Q: The target is a phage late-transcription coactivator: MEGKMFKNTNEFSLFIESLVVEKRISHMDAVLLYCEQNFIDPEDISGMINKNLKQKIERDMIELNYLPKKGTLDI
The starting binder is a nanobody: QVQLQESGGGLVQAGGSLRLSCAASGSIIKIPPMGWYRQAPGKEREFVAGITRRGRTRYADSVKGRFTISRDNAKNTVYLQMNSLKPEDTAVYYCAVRALEDSDDGPGDLALYMYWGQGTQVTVSS

Backbone model:
């Protein structure tokens, strides 16, 4: 028994963007939330992230460089 | 395609233990997070335990401290050690895997799938 969760990287990335809006969290935190809820190591989901979302996550990581990080993606 | 086969279910008295196994076969993409879910009669399927590729675990509050999930990556197998079983643990237990596969929507694109086993019955008598 199987089910397609996301058919491509754009669909996944748009879902993450919807979490950002709905929960009012950063793009990085939205990906981390998804990974925690689905028991995925964050470094393993990077291939599902499109270019636009990747750039937003990189911006978030730069903005947080003075604080300890929790589960950082290796992008 | 990934196929999952659960085993290890059965009838056990309250306070007893069982160990479930789930073997994955087929076109296995590296890095499948694996997990266990359960469904009791008349109830929705609920999360029990999950484990990441790197071994990080998560448990439902109702089983924390009693159940332990583990994996053997060489065998593509996940285990659920269930101790201190209660009648409330009676359910069909399902193994699940999240896998990345090539997308049908373009070369080099990826899709995320979830695969389910057929389930194994666990019955805990009082």
């Amino acid at each position: 028994m199987e089910g397609k969760m996301f058919k491509n990287t754009n669909e996944f990335s748009l879902f993450i963007e919807s979490l950002v809006v709905e929960k009012r969290i950063s793009h990085m935190d939205a990906v981390l939330l998804y990974c925690e809820q689905n028991f995925i190591d964050p470094e393993d989901i990077s291939g599902m992230i499109n270019k636009n979302l990747k750039q937003k996550i990189e911006r978030d990581m730069i903005e947080l460089n003075y604080l300890p990080k929790k589960g950082t993606l290796d992008i | 395609q990934v196929q999952l086969q659960e085993s290890g279910g059965g009838l056990v008295q309250a306070g007893g233990s069982l160990r479930l196994s789930c073997a994955a076969s087929g076109s296995i993409i590296k890095i499948p997070p694996m997990g266990w879910y359960r469904q009791a009669p008349g109830k929705e399927r609920e999360f029990v335990a999950g484990i990441t590729r790197r071994g990080r675990t998560r448990y439902a509050d109702s089983v924390k401290g009693r159940f332990t999930i583990s994996r053997d990556n060489a065998k593509n197998t996940v285990y659920l050690q269930m101790n201190s079983l209660k009648p409330e643990d009676t359910a069909v237990y399902y193994c699940a895997v999240r896998a990345l596969e090539d997308s049908d929507d373009g070369p080099g694109d990826l899709a995320l799938y979830m695969y389910w086993g057929q389930g194994t019955q666990v019955t805990v008598s009082s």
How does it sit on the target?

A: Numbered sequentially, not by an antibody scheme, its CDR2 residues Thr52, Arg53 and Arg54 face the target's acidic Asp41, Glu43 and Asp44. Binder Pro33 and Arg98 rest against the hydrophobic target pair Phe39 and Ile40. CDR3 follows the target's N-terminal stretch, with binder Asp109 hydrogen-bonding to target Thr9 and binder Leu112 pairing backbones with target Met5 and Phe6. All structures and effects here come from comparing computed models, not from measurements.

Q: Which direction does binding move with G35V, R54A, R98Q and S103L?

A: Downward, in the prediction, so the start remains the baseline. Ala54 keeps a backbone hydrogen bond to target Asp41 but has no charge to pair with Glu43. Gln98 loses target Phe39 and Ile40, and Leu103 loses serine's hydrogen bond to target Lys7.

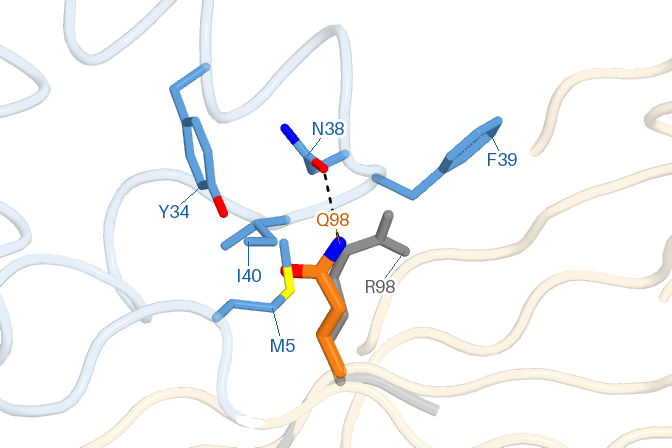
R98Q is shown with the old side chain gray, the new one orange, and target residues including Asn38, Phe39 and Ile40 blue. In every panel, a dashed line is a polar contact in that particular model; a bond that most other predictions lack is treated as absent in the text.

Q: Is binding preserved in the T52S, R53K, L112Y and Y115S variant?

A: No, predicted binding is reduced. Ser52 lacks threonine's methyl group and stops touching target Phe39 and Ile40. Lys53, though still positive, loses the salt bridges to target Glu43 and Asp44. The larger Tyr112 leaves target Tyr34 and reaches Phe12 and Met48.

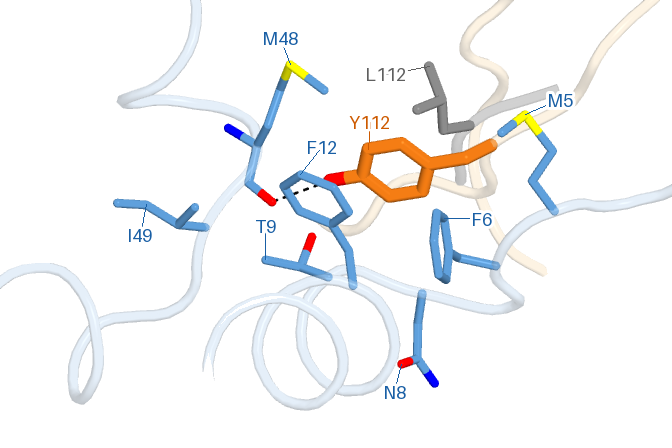
L112Y is shown with target Phe6, Phe12 and Met48.

Q: What's the verdict on G50K, R53H, D105T and Y113R?

A: Unfavourable, with far weaker predicted binding. The binder cannot be placed reliably, so contacts offer no explanation. Its Gly50 lies near target Phe39 in the baseline, where lysine may not fit.

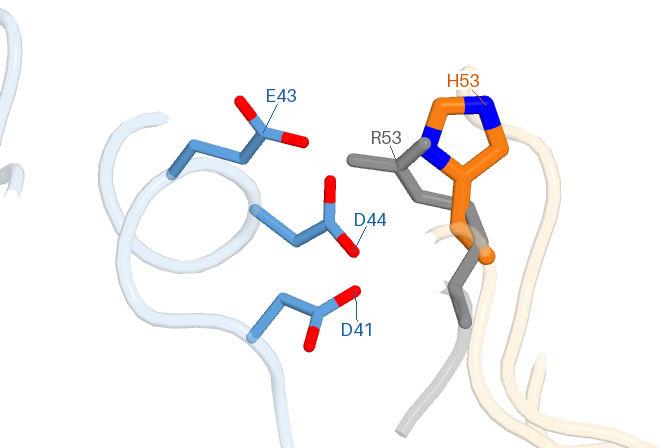
R53H is shown with target Asp41, Glu43 and Asp44.

Q: What do M34L, R53Y, R54K and Y115L do to binding?

A: They weaken it in the model. Uncharged Tyr53 gives up both salt bridges and only grazes target Asp41. Lys54 still pairs with target Glu43 but lets go of Asp41, so CDR2 engages less of the acidic patch.

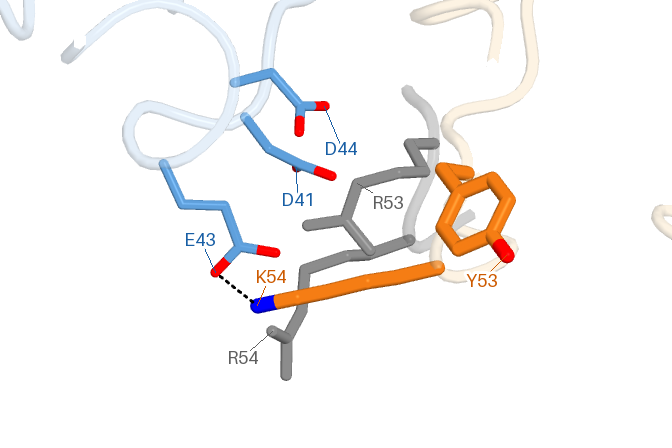
R54K and R53Y appear beside target Asp41, Glu43 and Asp44.

Q: Which way does binding move with R98L, D109N, L112I and Y113G?

A: Downward, as computed. Leu98 has no polar side chain to hydrogen-bond with target Asn38, and Asn109 loses both hydrogen bonds to target Thr9. Ile112 keeps its backbone pairing, while Gly113 has no ring to lay against target Lys4.

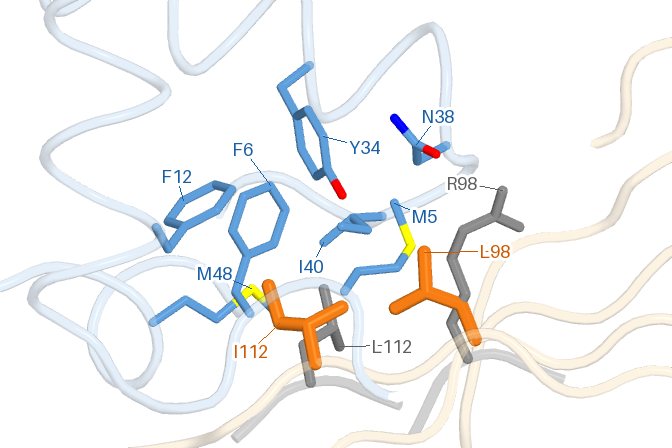
L112I and R98L appear with target Phe6, Asn38, Ile40 and Met48.

Q: Is binding preserved with T52V and R98K?

A: Yes, essentially preserved in the prediction, and the baseline stays. Val52 resembles threonine in shape and still touches target Phe39 and Asp41, without the hydrogen bond. Lys98 retains target Met5 and Ile40 and bonds to the Asn38 backbone. Neither original side chain seems indispensable.

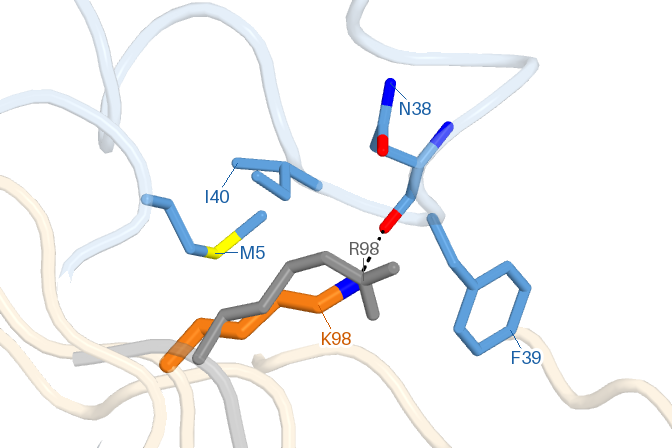
R98K is shown with target Met5, Asn38, Phe39 and Ile40.

Q: What's the verdict on I31V, L100M, D109N and Y115G?

A: Unfavourable, with weaker modelled binding. Met100 moves from target Met48 to Ile40, Asp44 and Ile45. Asn109 loses the bond to the target's Thr9 backbone, and Gly115 no longer reaches target Glu2, suggesting a looser fit along the N-terminal stretch.

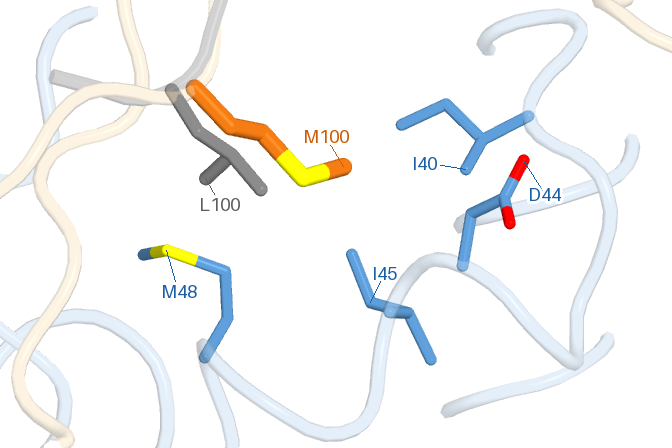
L100M appears with target Ile40, Asp44, Ile45 and Met48.

Q: What do T52R, R53M, D104E and L110S do?

A: They weaken predicted binding. Arg52 gains a salt bridge to target Asp41, and Ser110 a backbone bond to target Thr9. However, neutral Met53 cannot replace arginine's salt bridges, and binder Pro33 and Phe47 come away from target Phe39.

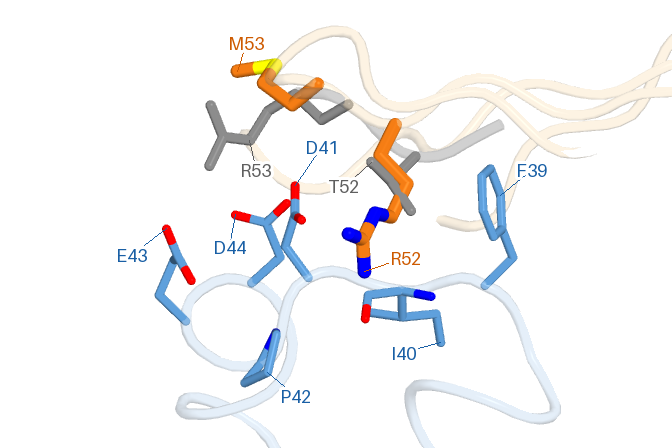
T52R and R53M appear with target Phe39, Asp41, Glu43 and Asp44.

Q: Where does binding go with I31E, G50R, L110M and Y115I?

A: Sharply downward in the prediction, with no dependable arrangement to inspect. Binder Gly50 again receives a long, positive side chain, so crowding near target Phe39 is plausible, though the other substitutions could contribute.

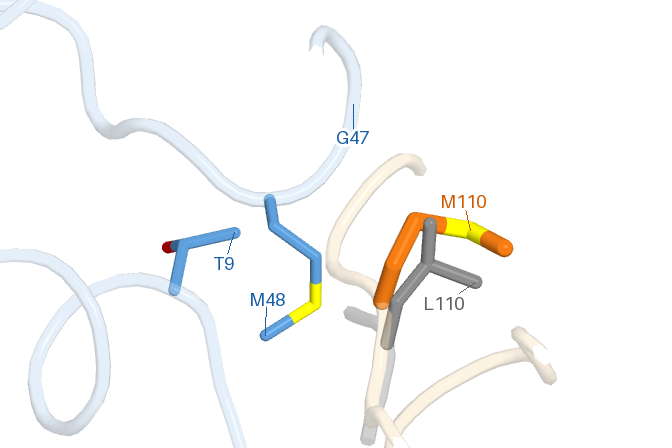
L110M is shown with target Thr9, Gly47 and Met48.

Q: Is binding preserved in the P32L and R58K variant?

A: Preserved and improved, by prediction, making this the new baseline. In CDR1, Pro32 has no stable contact, whereas Leu32 reaches target Ile40 and Asp44. Lys58 trades arginine's hydrogen bonds to the target's Glu36 and Gln37 backbone for contact with Phe39. Better coverage of the hydrophobic pair may explain the gain, but neither substitution is isolated.

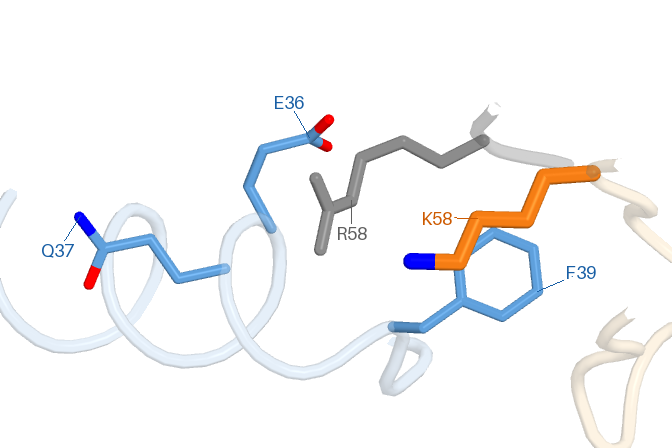
R58K appears beside target Glu36, Gln37 and Phe39.

Q: What's the verdict on P33V and R98I?

A: Neutral. Predicted binding is about unchanged, and neither is kept. Val33 covers target Phe39 and Ile40 as proline does. Ile98 exchanges a hydrogen bond to target Asn38 for hydrophobic contact with Ile40, perhaps an even trade.

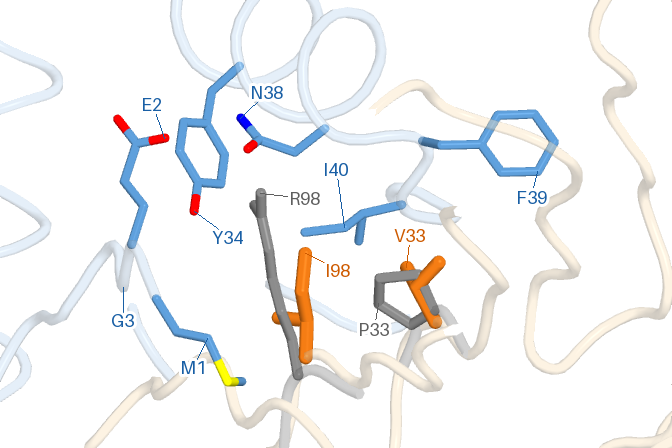
R98I and P33V appear with target Asn38, Phe39 and Ile40.

Q: What do A111W and M114W do to binding?

A: They weaken it greatly in the model, leaving the binder's position uncertain. In the baseline, Ala111 lies against target Lys7, and Met114 against target Met1 and Glu2. Two bulky indole rings may be more than this stretch accommodates.

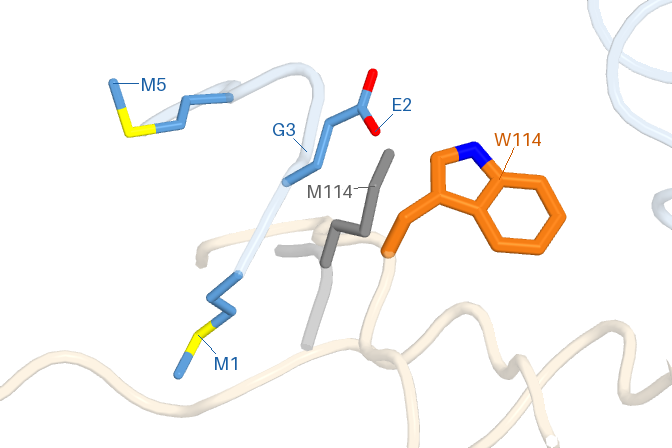
M114W is shown with target Met1, Glu2, Gly3 and Met5.

Q: Which direction does binding move with I51F, L100F, D109Y and M114Q?

A: Far downward, as computed, and the binder shifts. Tyr109 loses aspartate's hydrogen bonds to target Thr9. Phe100 spreads onto target Ile40 and Asp44 while binder Leu32 loses both, which suggests competition for that surface.

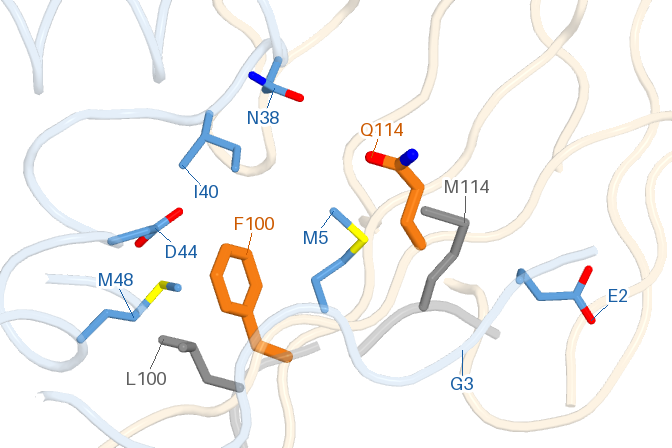
M114Q and L100F appear with target Gly3, Met5, Ile40 and Asp44.

Q: Is binding preserved with T52R, R98Q, D109N and A111L?

A: No, it's predicted to fall steeply, and there is no trustworthy structure to say why. In the baseline, three of these positions hydrogen-bond to target Asp41, Asn38 and Thr9, so several attachment points may be disturbed together.

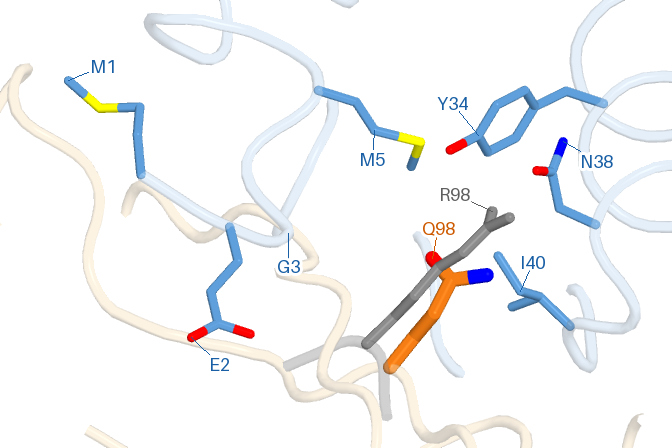
R98Q appears with target Gly3, Tyr34 and Asn38.

Q: What's the verdict on D109Y and L110I?

A: Unfavourable, with much weaker predicted binding. Ile110 keeps target Gly47 and adds Met48 but loses its backbone bond to Thr9. Tyr109 touches only target Asn8. A compact carboxylate can accept hydrogen bonds from both the backbone and the hydroxyl of target Thr9, and losing this network is the likely cost.

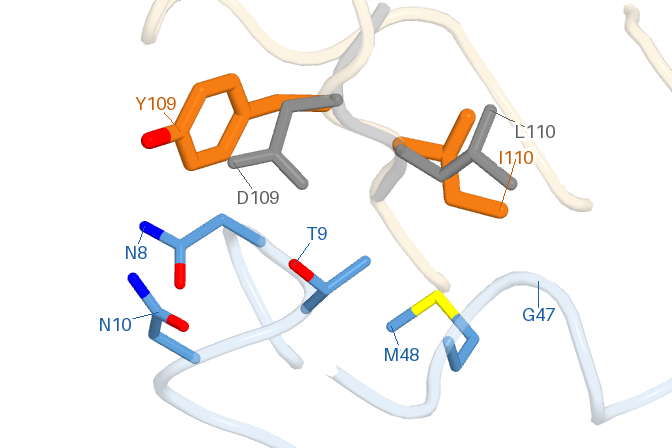
L110I and D109Y appear with target Asn8, Thr9, Gly47 and Met48.

Q: What do R56F and Y113S do to binding?

A: Nothing notable; predicted binding holds steady, and the baseline stands. Phe56 loses arginine's salt bridge to target Asp41, and Ser113 largely withdraws from target Met5 and Lys7. Those contacts appear dispensable.

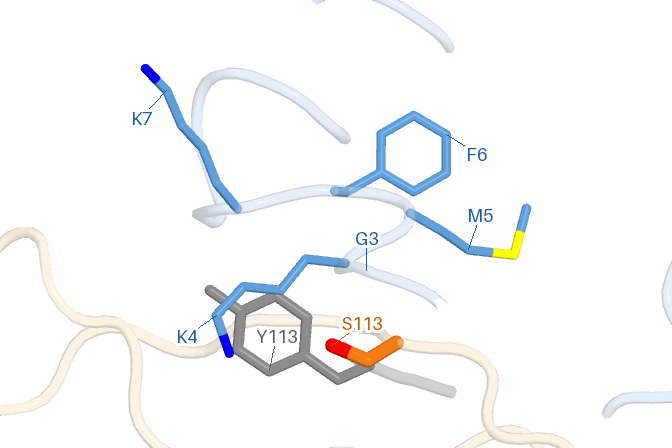
Y113S is shown with target Lys4, Met5 and Lys7.

Q: Which way does binding move with R56M and L112H?

A: Steeply downward in the model. Met56 loses the bridge to target Asp41, but that loss is tolerated in the previous variant, so suspicion falls on His112. It puts a polar ring against target Tyr34 and Met48, and nearby binder Leu110 loses its backbone bond to target Thr9.

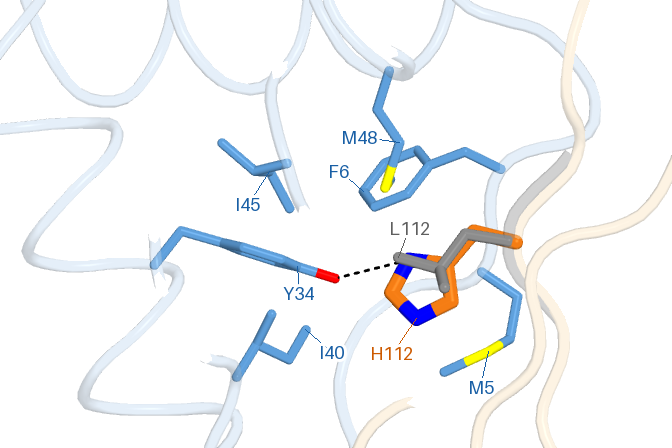
L112H appears with target Phe6, Tyr34 and Met48.

Q: Is binding preserved with P33V, E101V, D102P and Y113E?

A: Preserved and improved in the prediction, so all four join the baseline. Val33 adds target Met1 to Phe39 and Ile40, and binder Arg53 regains its backbone bond to target Asp41. Glu113 only skims the target, while Val101 and Pro102 make no lasting contact, though they might reshape CDR3. P33V also appears in a neutral variant, so it cannot simply take the credit.

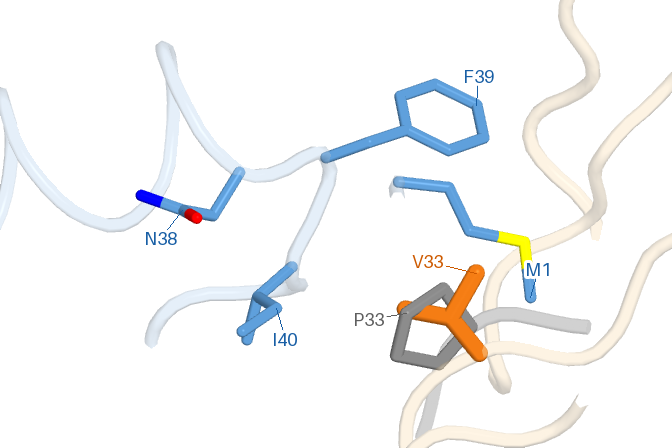
P33V is shown with target Met1, Phe39 and Ile40.

Q: What's the verdict on V97L and D105A?

A: Neutral, with modelled binding about the same, so neither is carried forward. Leu97, like valine, only brushes target Met1. Ala105 touches target Asn8 without aspartate's hydrogen bond, suggesting that bond matters little.

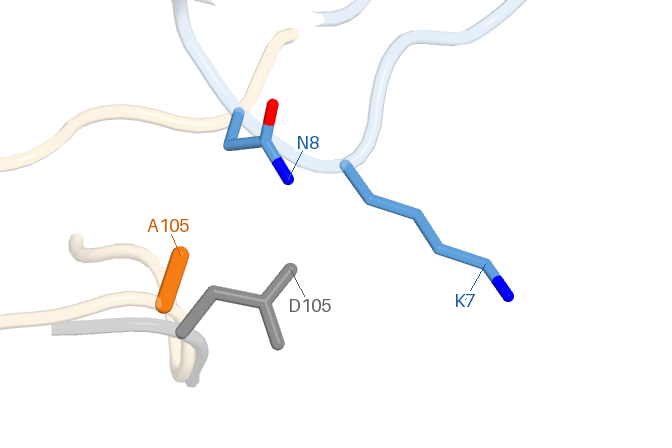
D105A appears beside target Lys7 and Asn8.

Q: Which design comes out best overall?

A: The one carrying P32L, P33V, R58K, E101V, D102P and Y113E. It is predicted to bind far better than the start, with a confidently modelled interface: QVQLQESGGGLVQAGGSLRLSCAASGSIIKILVMGWYRQAPGKEREFVAGITRRGRTKYADSVKGRFTISRDNAKNTVYLQMNSLKPEDTAVYYCAVRALVPSDDGPGDLALEMYWGQGTQVTVSS

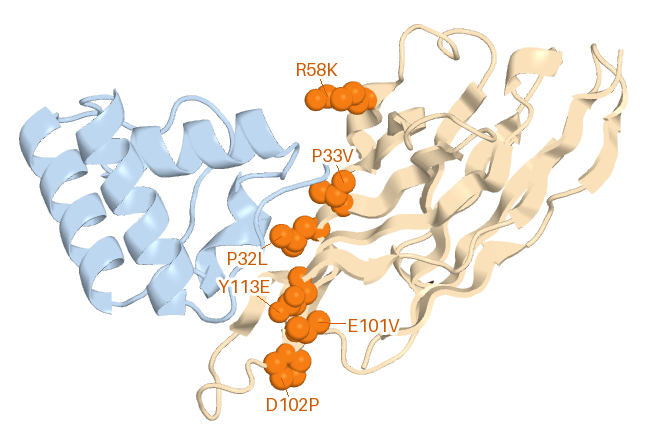
The whole final complex shows the target in pale blue and the binder in pale orange, with side chains changed from the start as orange spheres.

Q: What does this target want from a binder?

A: The predictions favour nonpolar cover over target Phe39 and Ile40, supplied by binder Leu32, Val33 and probably the hydrocarbon stem of Lys58. Beside that, they favour arginines at binder positions 53 and 54, facing target Asp41, Glu43 and Asp44. In CDR3, they favour a small acidic residue at 109 to hydrogen-bond with target Thr9, and leucine at 112 against target Phe6 and Met48, supported by backbone pairing. Binder positions 56, 105 and 113 seem more forgiving, as do 52 and 98 with certain replacements.

The models argue against long, positive side chains at binder position 50, added bulk at 111, and replacing Arg53, Asp109 or Leu112, even conservatively. Variants altering binder Leu110, Met114 or Tyr115 also consistently fare worse. Because the substitutions always come in groups, each of these preferences remains an inference.